# Side-chain replacements in a minibinder against ribosomal protein bS6

The target was the bacterial small ribosomal subunit protein bS6.

Target sequence: MIYTEYETIYILKPEVPEDIVRTLNEKVDGIIGRYEGHILIRDDWGKRKLAYPIQKNSKGHYLYVNYLGPSDLVLEVERNLRIEENLLRFLTVKLSEDVDVETKQQEAKERIARKAQAAAERESDDDYDDDLDDMDMDDDG

Starting binder sequence: QDKKGDLTITIGYGPGYSRGDDVSLHFDKKGNIVVDGPPALADKAPAIADAFAPLFKRYKDADREERIEILNEILAILDKYEEEAQ

Modelled complex:
């Protein structure tokens, strides 16, 4: 099987409940799995301003998936998005053709690990700065 | 393992936004752009290509926030030309 790397961003109406968002995400992930594809990164980009109002919505809920698979996988994902009542827009980018799956999976793992490390460092800095100010005030030497 | 070069972008709509078919943009390594979409955009294709080319040069290396900005700009530009084409 020849694997191609894709990104799909789908934008939902901002008021869609989280349960329905999750159901759609699971449908998309299920399609990827059925076509023997591989999800590299899934990310929730949150509610963001639209470039122009769509159906009187000034915001959308942006959802991101980066995945590997054959081209008919992408067509099926797009077909399902096109009929989704809660969808405003989608955009698919074909990034690379004929990729090495293990190389792409390793690159994605490294990106995820770096993002997690940066988040952990931010939380740690907040906690430790407060504690350091109090540490050496008690004792009489 | 570098089968890079060509980028393809497909932009589609949900059921409540009915403007016709998807718009696809194909970017080759030389920077040529083919726009495949509604016939009403055919006369606009060179202008669309010129507007999108610098955005896609940035897209591959962009972080999440810059990708969101590029995508929003792509959508705004496309909306402008679709409006002009009727």

All structures and binding outcomes described here came from computation, not from experiment.

## 1. D6S+Y13L+R64P

D6S+Y13L+R64P left predicted affinity about level with the starting design, which remained the reference. In the binder's loops, S6 gained contact with target E97, and L13 lay against target R89 as tyrosine had. In helix 2, P64 still touched target W45 but gave up a salt bridge to target D43, a loss perhaps offset by removing a positive charge near target R48 and K115.

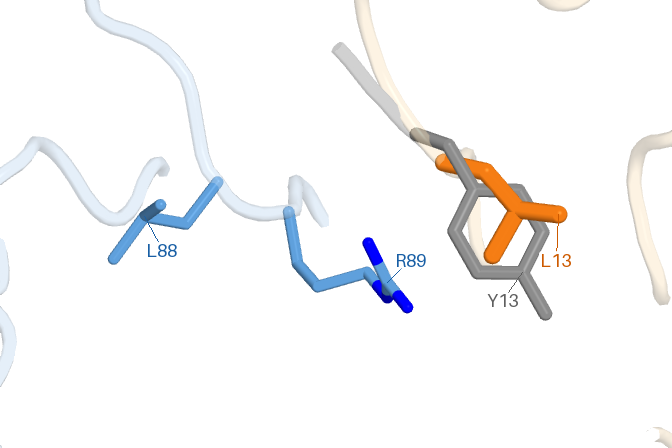
Y13L beside target L88 and R89, with the old side chain in gray, the new one in orange and target residues in blue. Here and below, any dashes link polar atoms that lie close in one sampled model; the text follows the consensus of the predictions, so the two can differ.

## 2. G12E+Y17V

Predicted affinity fell with G12E+Y17V. In binder strand 1, E12 kept the backbone hydrogen bond to target F90 and formed a salt bridge with target R82, but sat near the negative target E78, while binder D22 lost its own bridge to R82. The glutamate may simply have displaced an existing partner. Loop residue V17 newly touched target I54 and Q55, so either replacement could have been responsible.

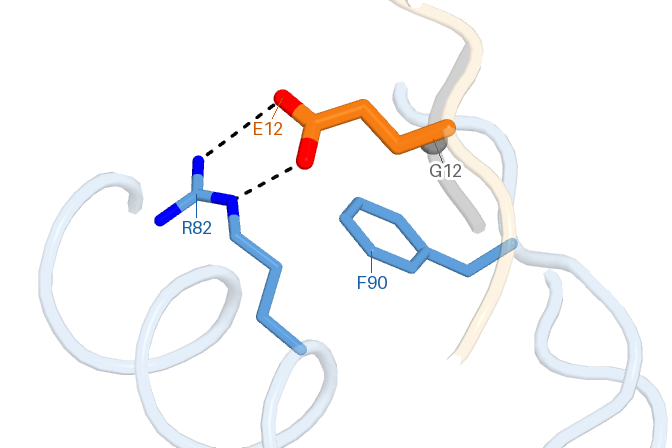
G12E with target R82 and F90.

## 3. L78H

The L78H variant was predicted to bind more tightly and became the reference. This helix 2 leucine had only grazed target R89, and histidine made no lasting contact. The benefit was therefore probably indirect: binder D79 gained a salt bridge to target R89 and binder E83 a hydrogen bond to target Y52, although binder E65 lost its bridge to target R48.

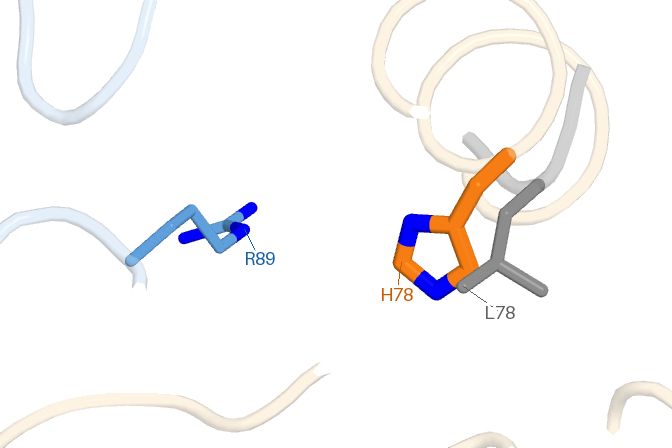
L78H shown with target R89.

## 4. Y13Q+R19F+N72F

With Y13Q+R19F+N72F, predicted affinity fell. Two binder loop positions loosened: Q13 only brushed target R89, where tyrosine had packed, and F19 lost the arginine's contacts with target L75 and R82. In helix 2, F72 exchanged a hydrogen bond to target Y62 for broader packing across target W45, R48 and Y62. Any of these losses might have outweighed the added aromatic contact.

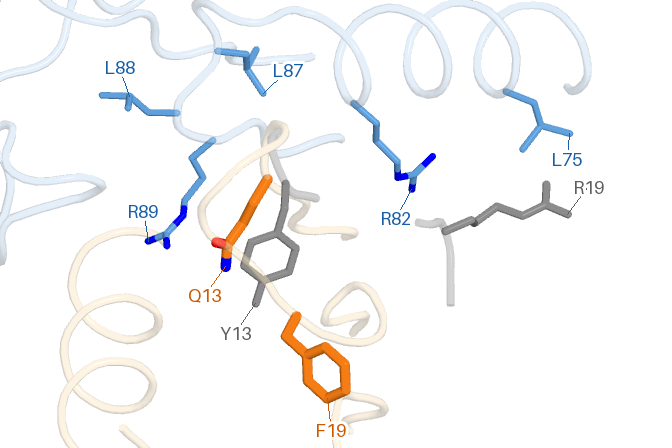
Y13Q+R19F with target L75, R82, L87, L88 and R89.

## 5. R19P+I68K

R19P+I68K made little difference to predicted affinity and was not kept. Loop residue P19 retained contact with target R82 but not target L75. In helix 2, K68 stayed against target W45 while losing target R48. The methylene groups of lysine can plausibly cover a tryptophan ring in place of isoleucine.

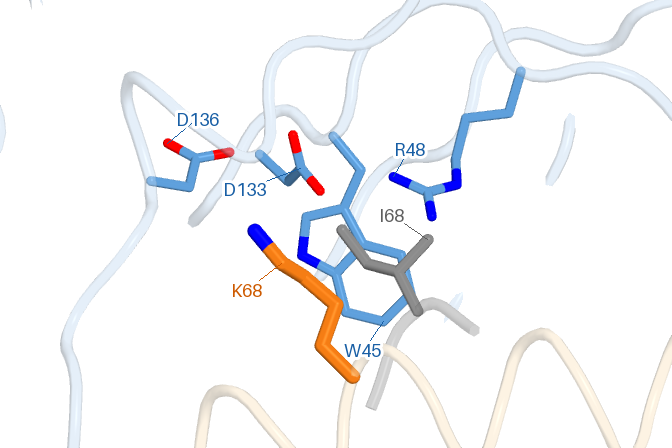
I68K with target W45, R48, D133 and D136.

## 6. D2Y+R64W

Predicted affinity fell sharply for D2Y+R64W. Binder loop position 2 had no stable contact in either form. In helix 2, tryptophan rested on target K115 and removed the arginine's like-charge pairings, but also its salt bridge to target D43. Because variant 1 had lost that bridge without an overall penalty, the bulky ring may have mattered more, though D2Y could not be excluded.

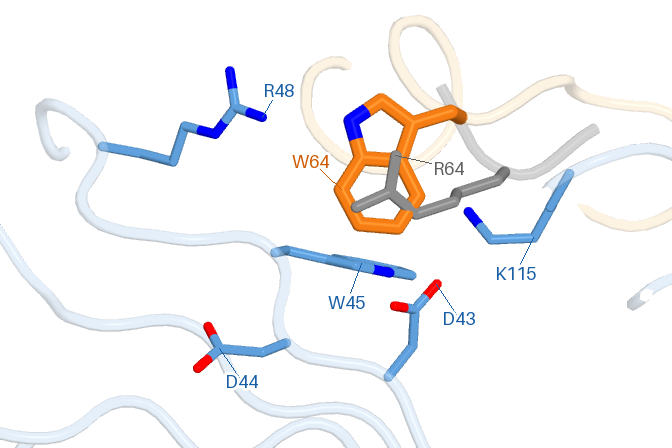
R64W among target D43, D44, W45, R48 and K115.

## 7. K3R+L7Q

The K3R+L7Q variant was predicted to bind far more weakly. Binder L7, just before strand 1, had packed against target V93 and L95, whereas glutamine only skimmed target K94. Loop position 3 lost no more than a marginal contact with target E97. The likelier cause was thus the removal of a nonpolar side chain from a hydrophobic patch.

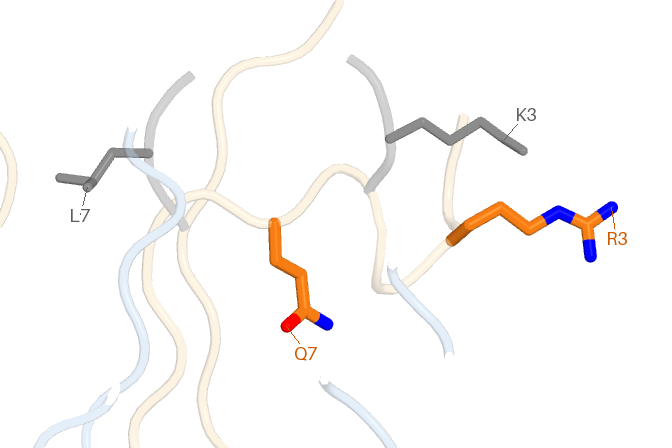
K3R+L7Q, with the old binder laid onto the new pose and no target residue near enough to draw.

## 8. I11V+Y13L+I68R

Predicted affinity rose with I11V+Y13L+I68R, and all three replacements joined L78H in the reference. Strand residue V11 still met target L91, and loop residue L13 still met target R89. In helix 2, R68 kept contact with target W45 and R48, despite sharing the latter's charge. These largely unchanged contacts did not explain the gain or single out a replacement.

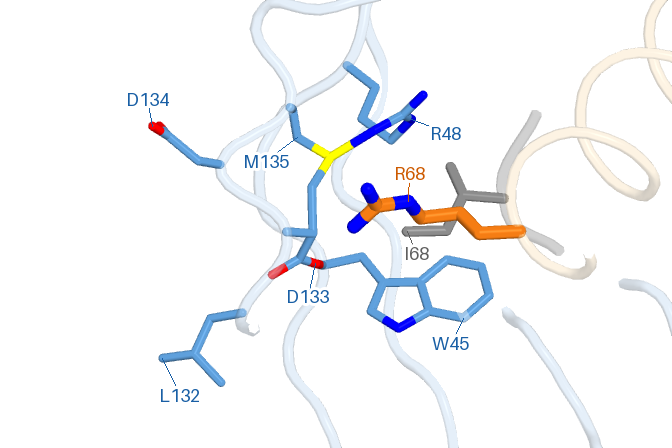
I68R with target W45, R48 and L132 through M135.

## 9. P15V+L71M+D79S

P15V+L71M+D79S was predicted to bind more weakly than the new reference. Loop residue V15 added a backbone hydrogen bond to target R82, and M71 in helix 2 reached target E7 while retaining target I9 and L91. Further along that helix, S79 kept target Y52 but lost contact with target I54 and the salt bridge to target R89. The missing bridge was a plausible cause, though not an isolated one.

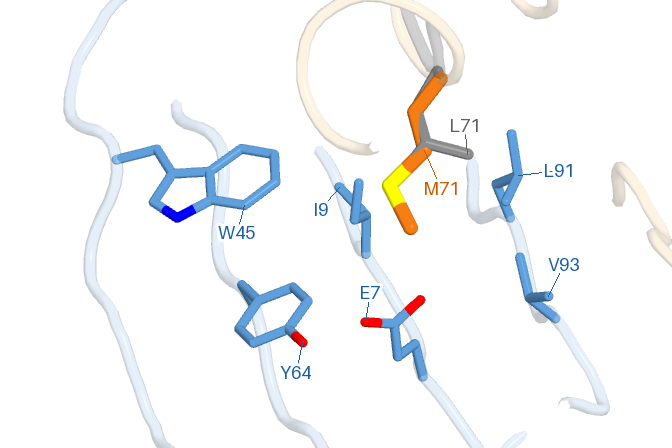
L71M among target E7, I9, W45, Y64, L91 and V93.

## 10. L71R

On its own, L71R made predicted affinity fall. The helix 2 leucine had sat on target I9 and L91. Arginine kept both, reached target W45 and Y64, and formed a salt bridge with target E7, yet binder N72 lost its hydrogen bond to target Y62. Burying a charge on this largely nonpolar surface probably cost more than the extra contacts returned.

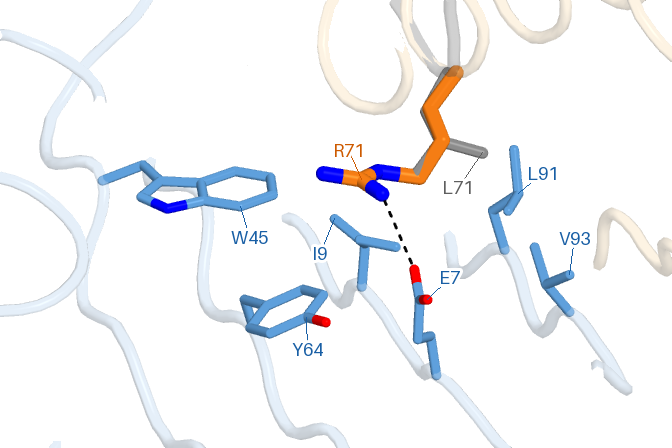
L71R with target E7, I9, W45, Y64, L91 and V93.

## 11. R67Q+D79R

The R67Q+D79R variant was predicted to bind more weakly. Each replacement removed a salt bridge from helix 2: Q67 no longer engaged target E7, and R79 put a positive charge beside target R89, the aspartate's former partner. A new hydrogen bond from R79 to the backbone of target P53 apparently did not make up for the poorer charge matching.

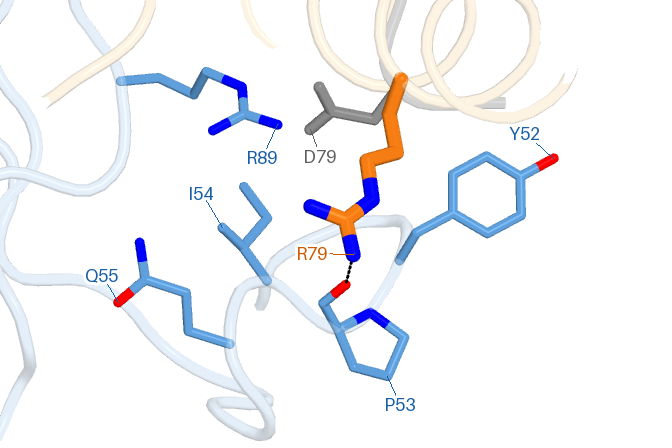
D79R beside target Y52, P53, I54, Q55 and R89.

## 12. L75D

Predicted affinity fell steeply with L75D. Binder L75, in helix 2, had packed against target R89 and L91. Aspartate preserved both contacts and added a salt bridge and a backbone hydrogen bond with R89. A carboxylate is costly to strip of water, however, and that penalty, together with the lost nonpolar surface, probably overwhelmed the new bonds.

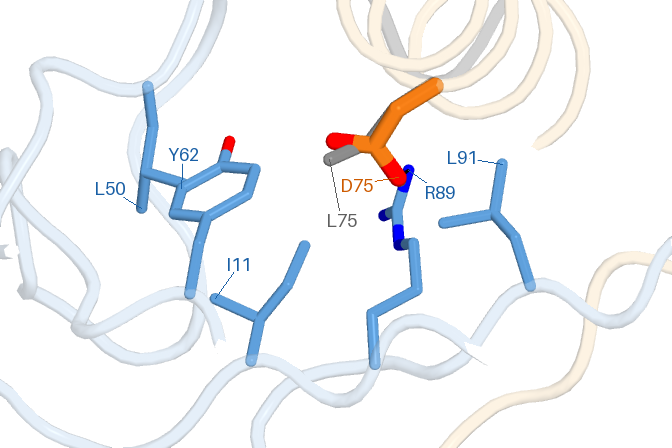
L75D among target I11, L50, Y62, R89 and L91.

## 13. Y59H+A76I+E82Y

Y59H+A76I+E82Y produced a large fall in predicted affinity. In binder helix 1, H59 kept the hydrogen bond to target E7 and the contact with target L95 but no longer reached target V93. In helix 2, I76 pressed on target A51, which alanine had scarcely touched, and position 82 stayed unengaged. Poorer coverage of V93 or crowding near A51 could have accounted for the result.

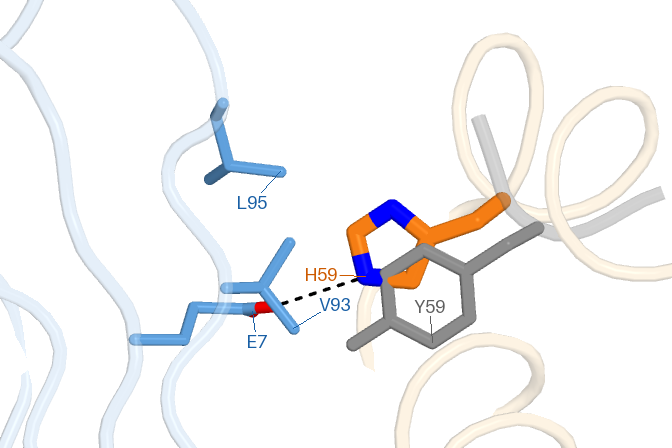
Y59H with target E7, V93 and L95.

## 14. D2N

Predicted affinity was essentially unchanged by D2N, and the reference stood. Neither side chain made steady contact from this loop at the binder's amino terminus, suggesting that its charge mattered little.

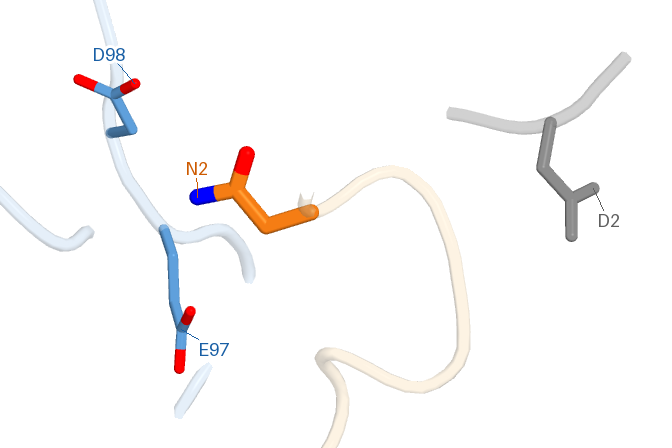
D2N with target E97 and D98, the old binder laid onto the new pose.

## 15. L75H

With L75H, the binder was predicted to bind much more weakly. From helix 2, histidine retained target L91, exchanged target R89 for target I11 and formed a hydrogen bond to target Y62, while binder D79 lost contact with target Y52. As with aspartate, a polar group seemed a poor substitute for leucine here, even when it found a bonding partner.

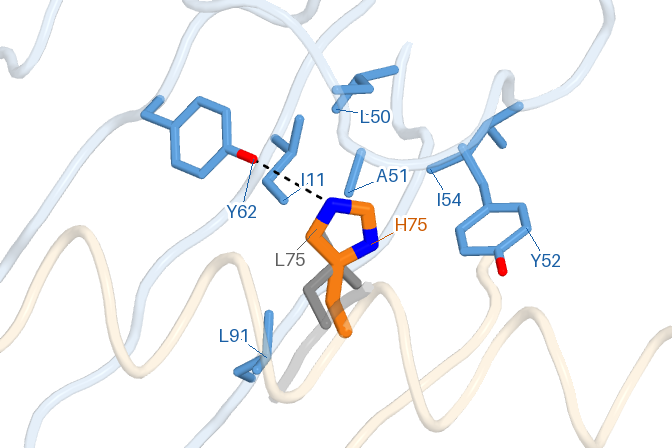
L75H among target I11, L50, A51, Y52, I54, Y62 and L91.

## 16. L13F+R19P+R64P

Predicted affinity fell markedly for L13F+R19P+R64P. Loop residues F13 and P19 still touched target R89 and R82, respectively, while P64 in helix 2 lost the salt bridge to target D43 and only grazed target R111. Each proline had been tolerated in an earlier variant, so the contacts left the size of the fall unexplained. The phenylalanine, the combination or the altered reference may have contributed.

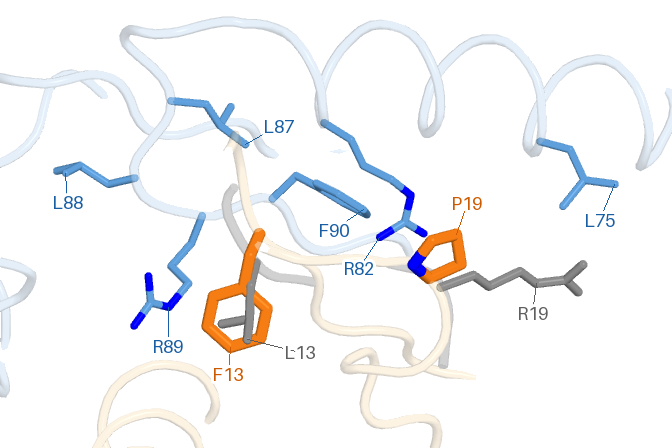
L13F+R19P with target L75, R82 and L87 through F90.

## 17. N72Y+E83Q

N72Y+E83Q was predicted to bind more tightly, and both helix 2 replacements entered the reference. Y72 traded the asparagine's hydrogen bond to target Y62 for packing against target W45, R48 and Y62. Q83 settled onto target Y52, which glutamate had only brushed.

A ring plausibly suited the aromatic and arginine side chains around position 72. Phenylalanine had made the same contacts in variant 4, where the accompanying loop replacements may have masked a benefit, but neither ring was tested alone.

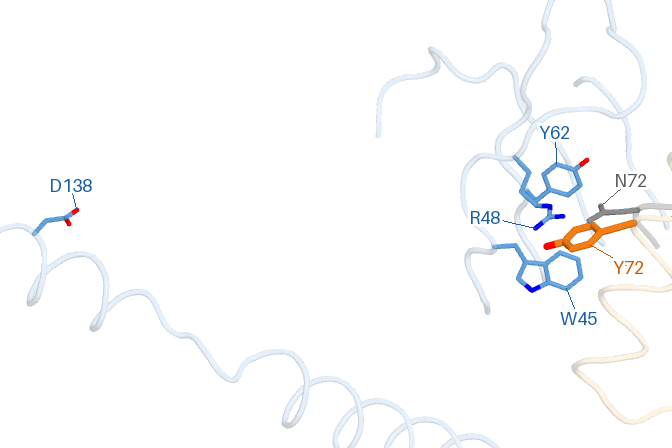
N72Y with target W45, R48, Y62 and D138.

## 18. R19A+L75F

Predicted affinity held roughly steady with R19A+L75F, which was not adopted. Loop residue A19 nearly lost contact with target R82. In helix 2, F75 kept target I11 and L91 and spread onto target I9, Y62, R89 and F90. The site appeared to accept a larger nonpolar side chain, although the extra contacts brought no net gain.

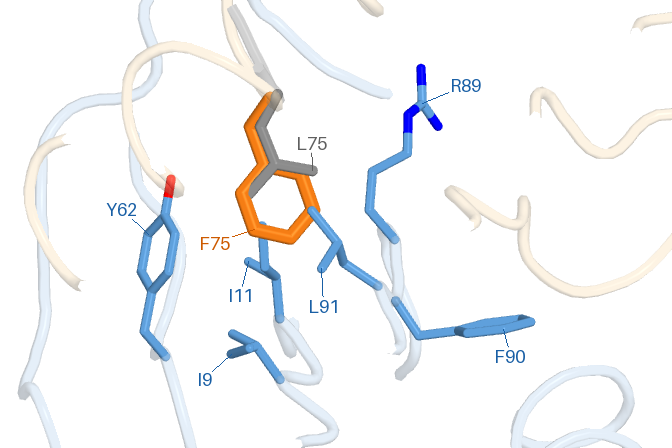
L75F among target I9, I11, Y62, R89, F90 and L91.

## 19. R19A+D63S

The R19A+D63S variant was predicted to bind about as tightly as the reference, which was retained. Alanine again gave up most of the contact with target R82, and binder loop position 63 had no stable partner before or after. Neither original side chain seemed essential.

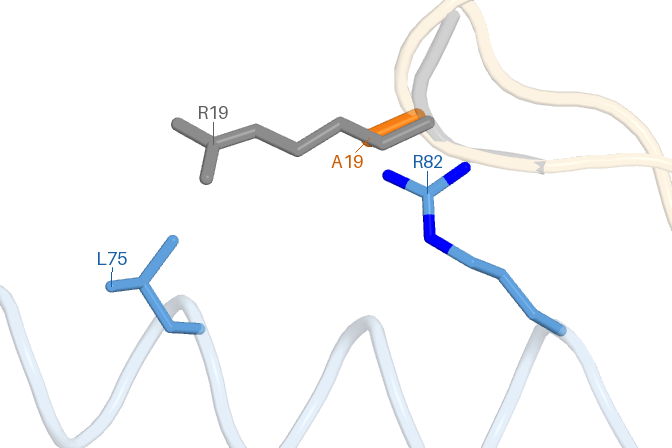
R19A beside target L75 and R82.

## The final design and what the predictions favored

The best design was variant 17, which carried I11V+Y13L+I68R+N72Y+L78H+E83Q. It was predicted to bind far more tightly than the starting design, with a confidently modelled interface.

Final binder sequence: QDKKGDLTITVGLGPGYSRGDDVSLHFDKKGNIVVDGPPALADKAPAIADAFAPLFKRYKDADREERREILYEILAIHDKYEQEAQ

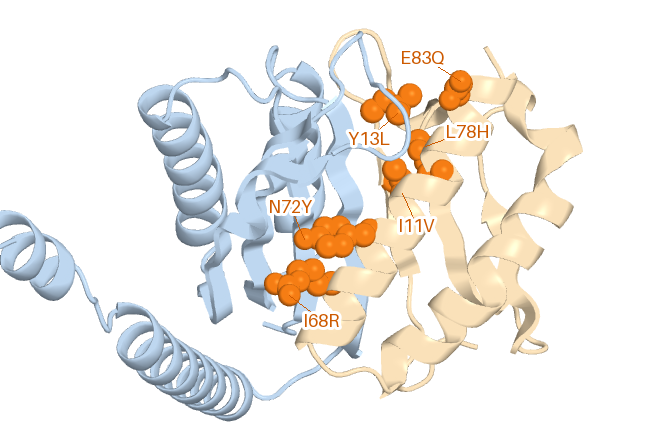
The whole final complex, with the target in pale blue, the binder in pale orange and side chains that differ from the start as orange spheres.

The predictions favored a binder that paired a strand with the target's, through backbone hydrogen bonds from binder T8, T10 and G12 to target K94, T92 and F90. Beside that pairing, binder L7, I9, V11, Y59, L71 and L75 covered the hydrophobic surface formed by target I9, I11, L91, V93 and L95. The case for nonpolar side chains was clearest at binder positions 71 and 75, where leucine served well and position 75 also tolerated phenylalanine. Combined replacements suggested keeping L7 and Y59 too.

Around this core, the favored binder placed leucine at position 13 against target R89, a long side chain at 68 against target W45, and tyrosine at 72 against target W45, R48 and Y62. Histidine was preferred to leucine at 78, and acidic residues at 22 and 79 paired with target R82 and R89. Binder positions 2, 19 and 63 appeared more forgiving.

The predictions disfavored charged or polar replacements in the hydrophobic core, even those that added hydrogen bonds or salt bridges. Less certainly, they also argued against glutamate at binder position 12, tryptophan at 64 and loss of the acid at 79.